Client: What surface does this minibinder cover on its target, the anti-sigma factor antagonist from Nitrospinota?

Target: MASQGIEIAKANNNGIVSLSLKGYMDMNSSPDVREVLTQHFGGGTKAIIVDLSEVPYIDSSGIATLVEGLQWSHSSEKKFRLVGLTPTVKDIFEIARLLQVFEVFGTLEEATQGV

Starting binder: SAAERRKAYIDLLYLFFRMMGVIEHRLRREGDYAKLREASRKKDEVGDAIAGLAVEALRKLIAIIEAAGGDYDEELLDEVRRVALEADRERRAQ

In silico complex, binder last:
Amino acid sequence: MASQGIEIAKANNNGIVSLSLKGYMDMNSSPDVREVLTQHFGGGTKAIIVDLSEVPYIDSSGIATLVEGLQWSHSSEKKFRLVGLTPTVKDIFEIARLLQVFEVFGTLEEATQGV
Amino acid sequence: SAAERRKAYIDLLYLFFRMMGVIEHRLRREGDYAKLREASRKKDEVGDAIAGLAVEALRKLIAIIEAAGGDYDEELLDEVRRVALEADRERRAQ
Repeated sequence: MASQGIEIAKANNNGIVSLSLKGYMDMNSSPDVREVLTQHFGGGTKAIIVDLSEVPYIDSSGIATLVEGLQWSHSSEKKFRLVGLTPTVKDIFEIARLLQVFEVFGTLEEATQGV
Repeated sequence: SAAERRKAYIDLLYLFFRMMGVIEHRLRREGDYAKLREASRKKDEVGDAIAGLAVEALRKLIAIIEAAGGDYDEELLDEVRRVALEADRERRAQ
């Protein structure tokens, strides 16, 4: 089976890093997302916001990658936030009890408040 | 402390989904969709147990691994066991 890629668009506005993802988050694509995420775990990053509005599916490997963001958030006391869960991803998060674990917002504007 | 418990919770969550990712990927590649559905159903039952840092989350994960069959990364399994033992010891020391 050929691997699936994921498109990752990055923006950094004064230490608020946003990552906009397009495609599946699974074991084939999660290493690419992880590499980009970890590039921002240091220095002047105040918050990382992951936009999932074009992610139609996430599996356990993808969730583990997002949980690495929580690990960073806890150790650095910086913000790690999610935006735009698609209906399928939201259902996956609800079943796995993840909605109370992550800070989830409908829009990027909402996710940048209090940062 | 509360911060130490949150760290342990987040680490357990990471290890759980990391290991589930390996299992699901293998079962999907092998076309064993009956086992894949079973593993996914049991995964959905684990959330509250993980939130409590419960030994039961580890037991549920081990049961999922055993039902899925096959060889898995022993370092990952050992890390899961170690984190669960540390969480259990911390709970008992309260």

Consultant: A mostly helical patch, where the target's Ile63, Ala64, Val67, Ala96 and Leu98 form a nonpolar floor, bordered by Met27, Ser60, Gln71, His74 and Arg97. The first helix of the 94-residue binder lies across it, and the second reaches the Arg97 edge. Both the structures and the binding changes here are computer predictions, not laboratory measurements.

Client: How does a candidate with the binder swaps M20Y + G21Y compare with the start?

Consultant: It ranks far lower. On the first helix, Tyr20 only grazes target Ser60, as methionine does. Tyr21 presses against target Met27 and Ser61, which glycine merely skims. Binder Arg6 gains a hydrogen bond to the backbone of target Val101, but binder Lys43 loses its bond to Ser60. The rings may crowd this spot.

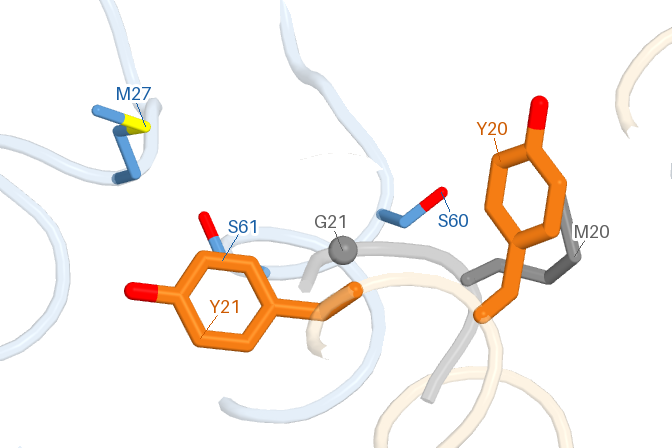
M20Y + G21Y beside target Met27, Ser60 and Ser61, with old side chains gray, new ones orange and target residues blue. Here and below, any dashes link polar atoms that lie close in one sampled model; the text goes by what most predictions agree on, which may be fewer bonds.

Client: What about K7G + F17D?

Consultant: That scores far below the start, with no reliable placement on the target. Originally, binder Lys7 leans on target His74, and binder Phe17 nestles among target Ser60, Ile63, Ala64, Ala96 and Leu98. Burying a charge there is probably costly, though glycine could also weaken the helix.

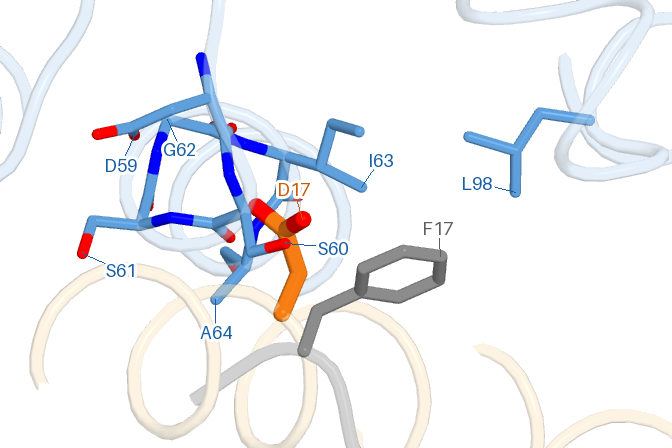
F17D overlaid on the earlier pose, near target Ser60, Ile63, Ala64 and Leu98.

Client: And K7R + E24Y + G47Q?

Consultant: It underperforms the start in silico. Binder Arg7 keeps the contact with target His74, and Gln47, on the second helix, adds packing and a hydrogen bond to the backbone of target Ala96. But replacing binder Glu24 removes a hydrogen bond to target Ser60, which may outweigh that gain.

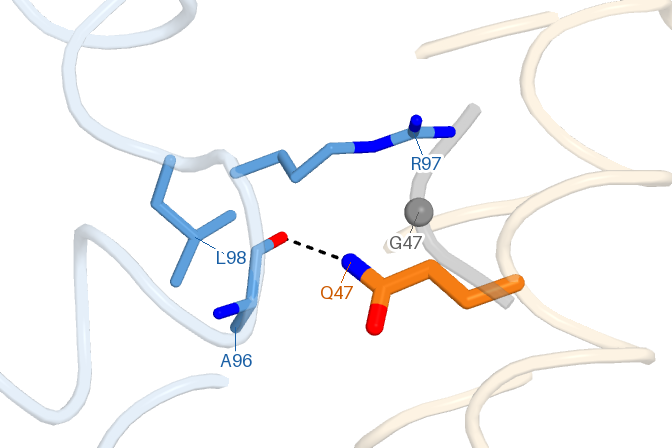
G47Q alongside target Ala96, Arg97 and Leu98.

Client: How does F17K + H25F fare?

Consultant: It is far inferior by the score, and its pose is too uncertain to read. Binder His25 originally rests on target Met27, a plausible partner for phenylalanine too. The likelier problem is lysine's charge in binder Phe17's nonpolar seat, although the swaps aren't separated.

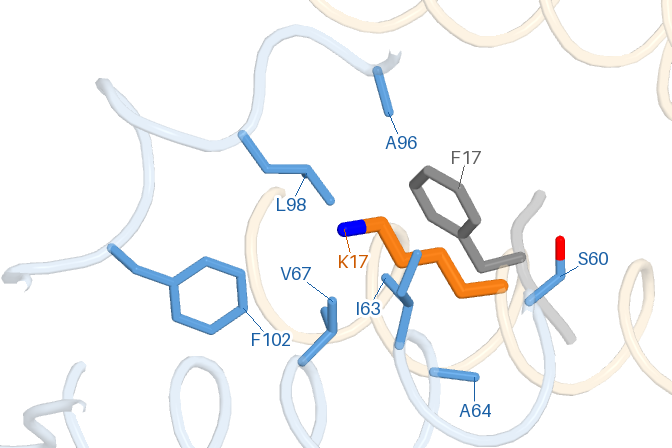
F17K superimposed on the earlier pose, facing target Ile63, Ala64, Val67 and Leu98.

Client: What happens with Y14F + G47L?

Consultant: Predicted affinity increases, making this the running best. Without its hydroxyl, the binder's ring at 14 still lies against target Ala64, Glu68 and Gln71, though no longer Val67. Binder Leu47 covers target Ala96 and Arg97, which glycine scarcely reaches, so it may be filling a gap. Elsewhere, binder Val22 meets target Met27, and binder Asp44 forms a salt bridge with Arg97.

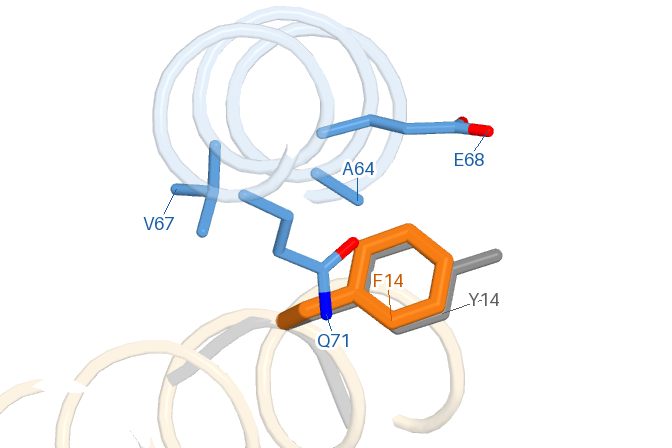
Y14F with target Ala64, Val67, Glu68 and Gln71.

Client: With those carried forward, what does V22F + A51Q + A63E do?

Consultant: It ranks about level, so the running best stays. Binder Phe22 meets target Met27 just as valine does. Of the replaced alanines, Gln51 only brushes target Arg97, and Glu63, on the third helix, still has no lasting target contact.

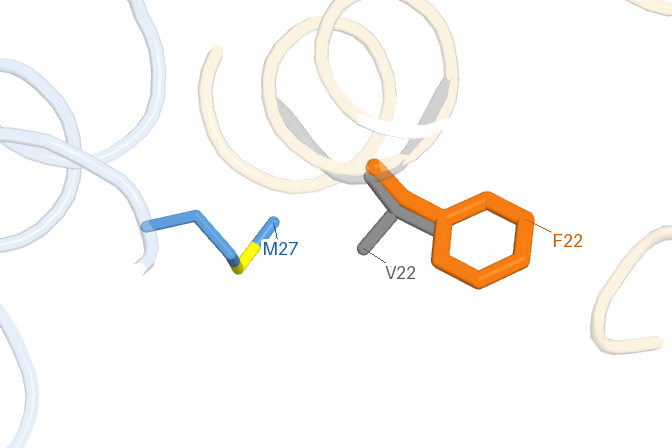
V22F next to target Met27.

Client: And I10L + G21N?

Consultant: Predicted affinity decreases sharply, and the binder shifts. Its Leu10 keeps isoleucine's contacts with target Leu70 and His74 but loses Gln71, while Asn21 gives up glycine's light contacts. Binder Ala3 and Lys7 leave target His74, and binder Phe17 leaves target Ala96. Either altered branching at 10 or added bulk at 21 could unseat the helix.

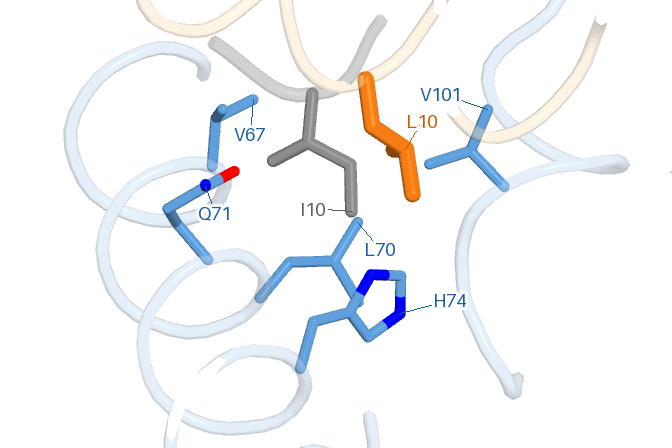
I10L among target Leu70, Gln71 and His74.

Client: Where does F14Y + V22F land?

Consultant: About even with the running best. Binder Tyr14 retains target Ala64, Glu68 and Gln71, and binder Phe22 retains target Met27. Restoring the hydroxyl has no evident cost, which suggests that Leu47 accounts for the earlier gain.

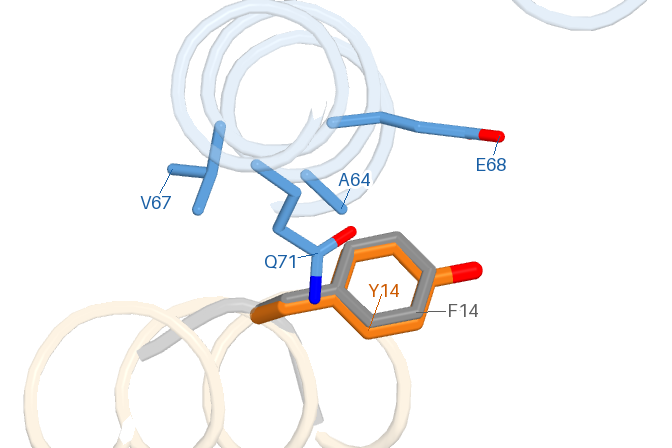
F14Y against target Ala64, Val67, Glu68 and Gln71.

Client: What about H25Y + V46I + A51Q?

Consultant: This candidate scores far above the running best and replaces it. Binder Tyr25 takes over histidine's contact with target Met27, offering a larger ring to that nonpolar side chain. Binder Gln51 lies against target Arg97, beyond alanine's reach, while position 46 stays off the interface. The gain comes despite losing the binder's Ala3 hydrogen bond, Tyr9 packing and Asp44 salt bridge. Better coverage of the edges may explain it, but no swap is isolated, and an earlier candidate containing Gln51 shows no gain.

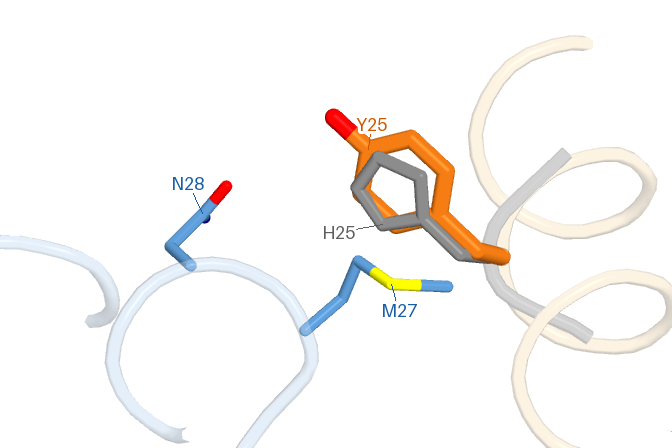
H25Y near target Met27 and Asn28.

Client: Building on that, how does K7D + F14Y do?

Consultant: Predicted affinity is essentially unchanged. Binder Asp7 only skims target His74, where lysine rests fully, and the ring at 14 keeps its partners. The lysine contact looks dispensable, but neither swap is kept.

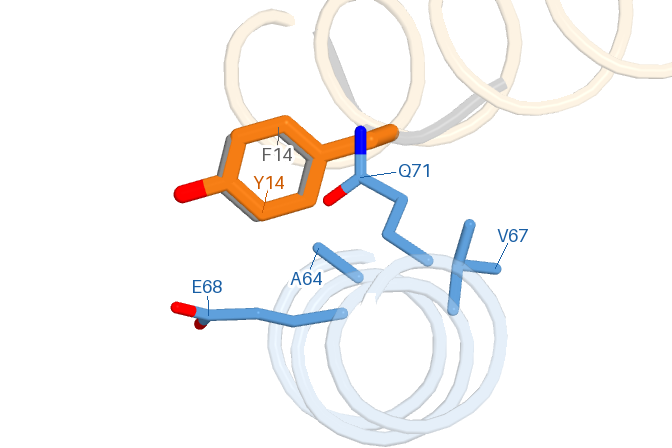
F14Y beside target Ala64, Val67, Glu68 and Gln71.

Client: And G21K + Q51D?

Consultant: It ranks far lower, although the contacts look attractive. Binder Asp51 adds a salt bridge to target Arg97 and a hydrogen bond to target Gln100. Binder Lys21 pushes against target Met27, Ser60 and Ser61, while binder Lys43 loses its bond to Ser60. Tyrosine, asparagine and lysine at 21 all accompany large drops, so glycine may allow a close approach, though each comes with another swap.

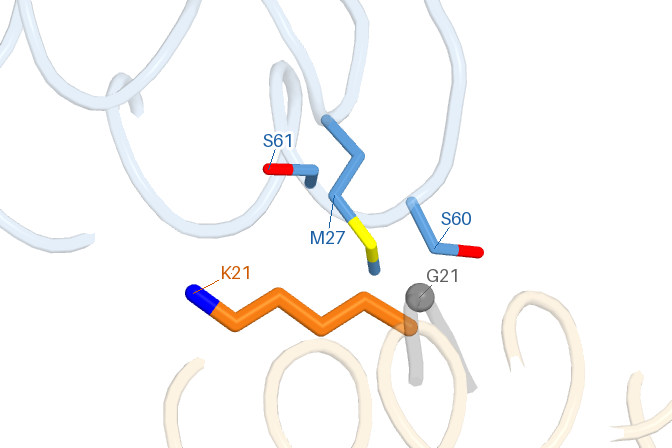
G21K facing target Met27, Ser60 and Ser61.

Client: What comes of K43V + L47V?

Consultant: It roughly ties the running best, which stays. Binder Val43 cannot make lysine's hydrogen bond to target Ser60, and binder Phe17 slips off target Leu98. Binder Val47 keeps target Ala96 and, along with binder Asp44 and Asp48, adds contact with target Arg97. So losing the Lys43 bond probably cannot explain the earlier drops alone.

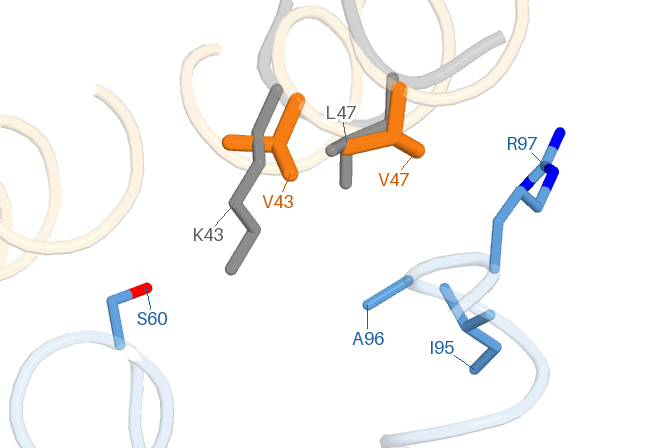
K43V + L47V with target Ser60, Ile95, Ala96 and Arg97.

Client: How about F14Y + A54P + K60E?

Consultant: The ranking hardly moves, and nothing carries forward. Binder Tyr14 meets the same target residues as phenylalanine, and binder Leu13 picks up target Val67. Binder positions 54, in a loop, and 60, on the third helix, lack persistent target contacts before and after, which may explain their tolerance.

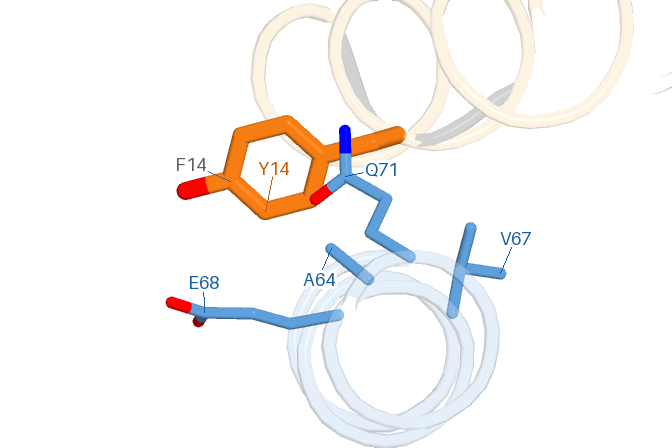
F14Y alongside target Ala64, Val67, Glu68 and Gln71.

Client: And K7T + Y25L?

Consultant: It performs comparably in silico and isn't adopted. Binder Thr7 lets go of target His74, again with no apparent penalty. Binder Leu25 sits on target Met27 in tyrosine's place, suggesting that nonpolar surface suffices there without an aromatic ring.

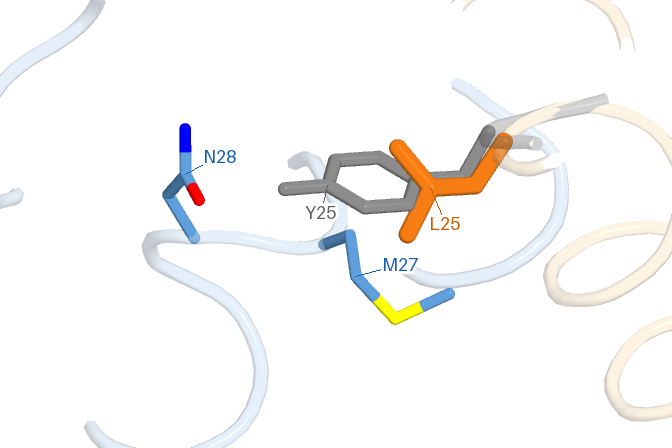
Y25L next to target Met27 and Asn28.

Client: What does L13D + R28W + L47W give?

Consultant: A candidate that greatly underperforms in silico, with no dependable pose. In the running best, Leu13 touches target Val101, Leu47 covers target Ala96, and Arg28 grazes target Tyr57. A charge facing valine or an oversized tryptophan could be responsible, but the contacts cannot settle which.

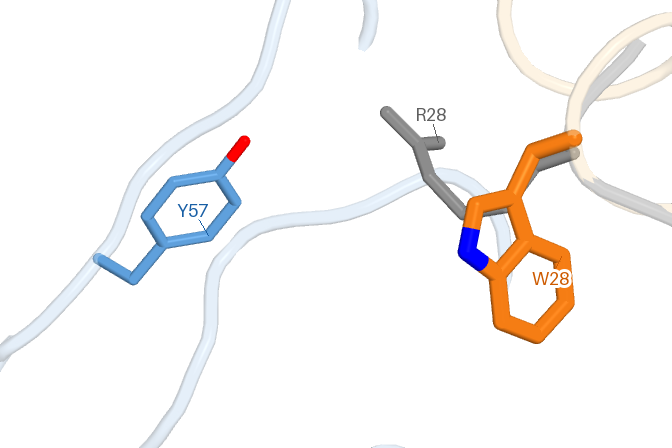
R28W laid over the earlier pose, near target Tyr57.

Client: How does F14Y + R81Y compare?

Consultant: It scores about the same, leaving the running best in place. Binder Tyr14 drops target Val67 but holds the ring's other partners. Position 81, on the binder's fourth helix, has no stable target contact as either residue.

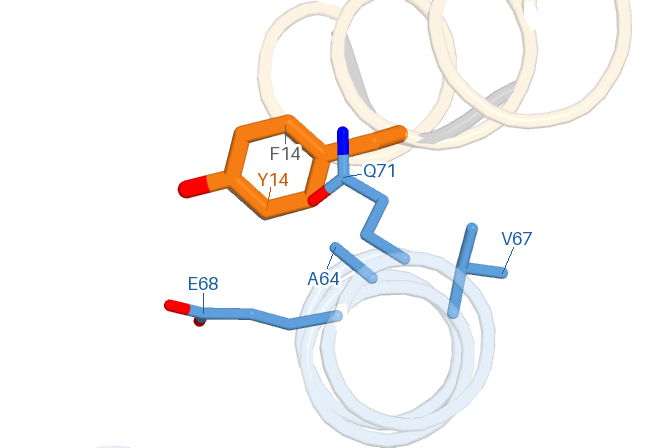
F14Y near target Ala64, Val67, Glu68 and Gln71.

Client: And R6N + L13I?

Consultant: There is no clear change in predicted affinity, so neither is retained. Binder Asn6 still brushes target His74 but no longer Val101. Binder Ile13 trades target Val101 for Val67, and binder Phe17 loses target Leu98. One nonpolar contact at 13 seems to substitute for another.

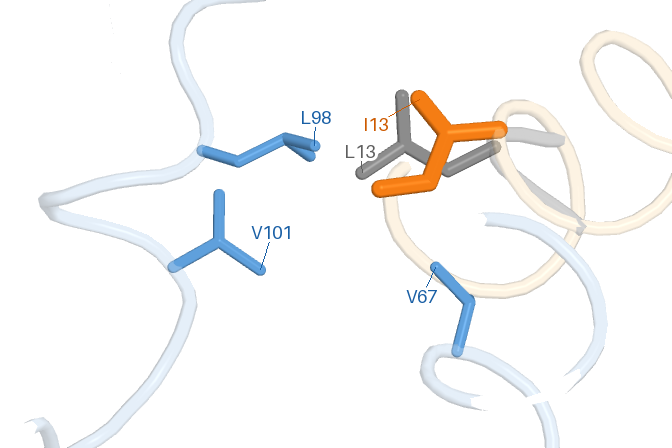
L13I among target Val67, Leu98 and Val101.

Client: What about V22W + Q51W?

Consultant: It ranks alongside the running best without displacing it. Binder Trp22 keeps valine's partner, target Met27, while binder Trp51 stays on target Arg97 and extends to Gln100. Both edges apparently have room for large rings, with no evident reward.

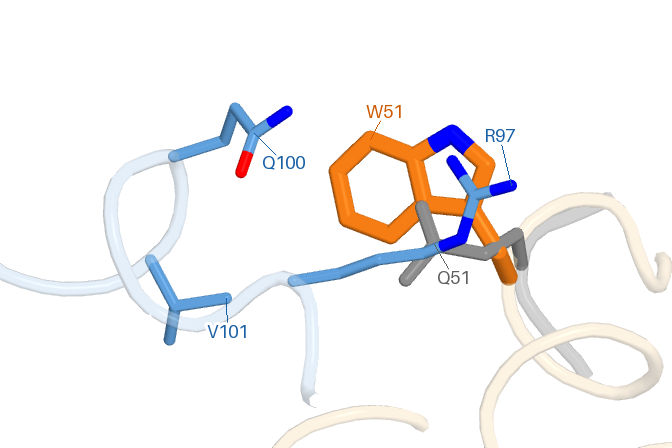
Q51W beside target Arg97, Gln100 and Val101.

Client: How does F14Y + Y25H + Q51A fare?

Consultant: It scores far below the running best. Binder His25 still touches target Met27, but Ala51 loses target Arg97, and Tyr14 loses target Val67. The binder's old Ala3, Tyr9 and Asp44 contacts return without compensating. Since Tyr14 is repeatedly tolerated and Ile46 remains, the drop points to position 25, 51 or both.

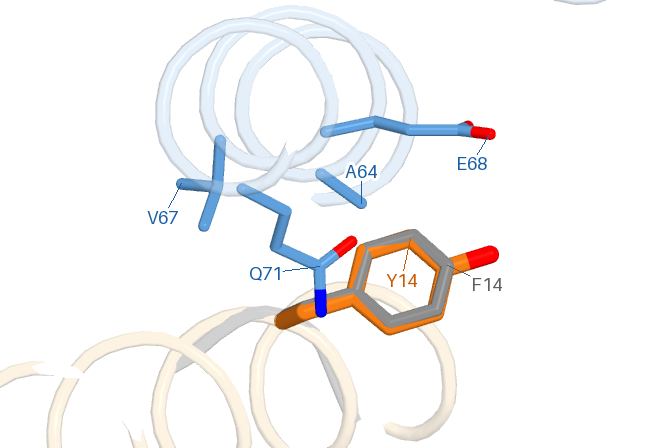
F14Y shown with target Ala64, Val67, Glu68 and Gln71.

Client: Which design is best overall?

Consultant: The one carrying Y14F + H25Y + V46I + G47L + A51Q. It ranks far higher than the start, and its interface is predicted with confidence.

Final binder: SAAERRKAYIDLLFLFFRMMGVIEYRLRREGDYAKLREASRKKDEILDAIQGLAVEALRKLIAIIEAAGGDYDEELLDEVRRVALEADRERRAQ

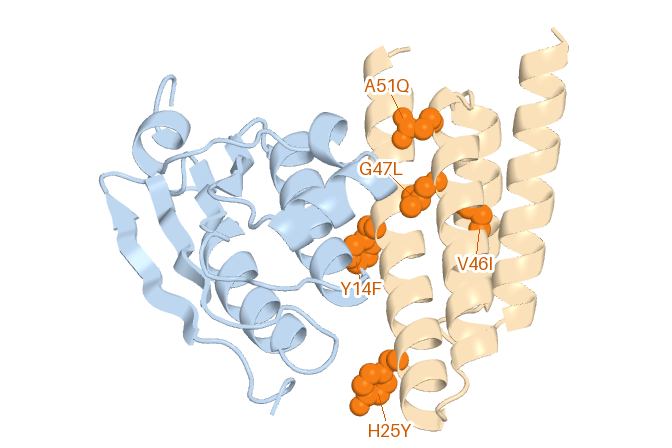
The whole final complex, with the target pale blue, the binder pale orange and side chains that differ from the start as orange spheres.

Client: So what does this target want from a binder?

Consultant: The predictions favor a nonpolar stripe along the binder's first helix: Ile10 on target Leu70 and Gln71, leucine or isoleucine at 13, phenylalanine or tyrosine at 14 over target Ala64 and Glu68, and Phe17 against target Ile63 and Ala64. Beside that stripe, binder Asp11 and Glu24 hydrogen-bond to target Gln71 and Ser60, respectively.

At the edges, they favor tyrosine or leucine at binder position 25 against target Met27, leucine or valine at 47 over target Ala96, and glutamine or tryptophan at 51 along target Arg97, which also pairs with binder Asp48. Binder positions 7, 22 and 43 look more forgiving.

These preferences are inferred from combined swaps, but the predictions argue against putting charge at binder positions 13 or 17 and against enlarging binder Gly21, even when the larger side chain makes extra contact.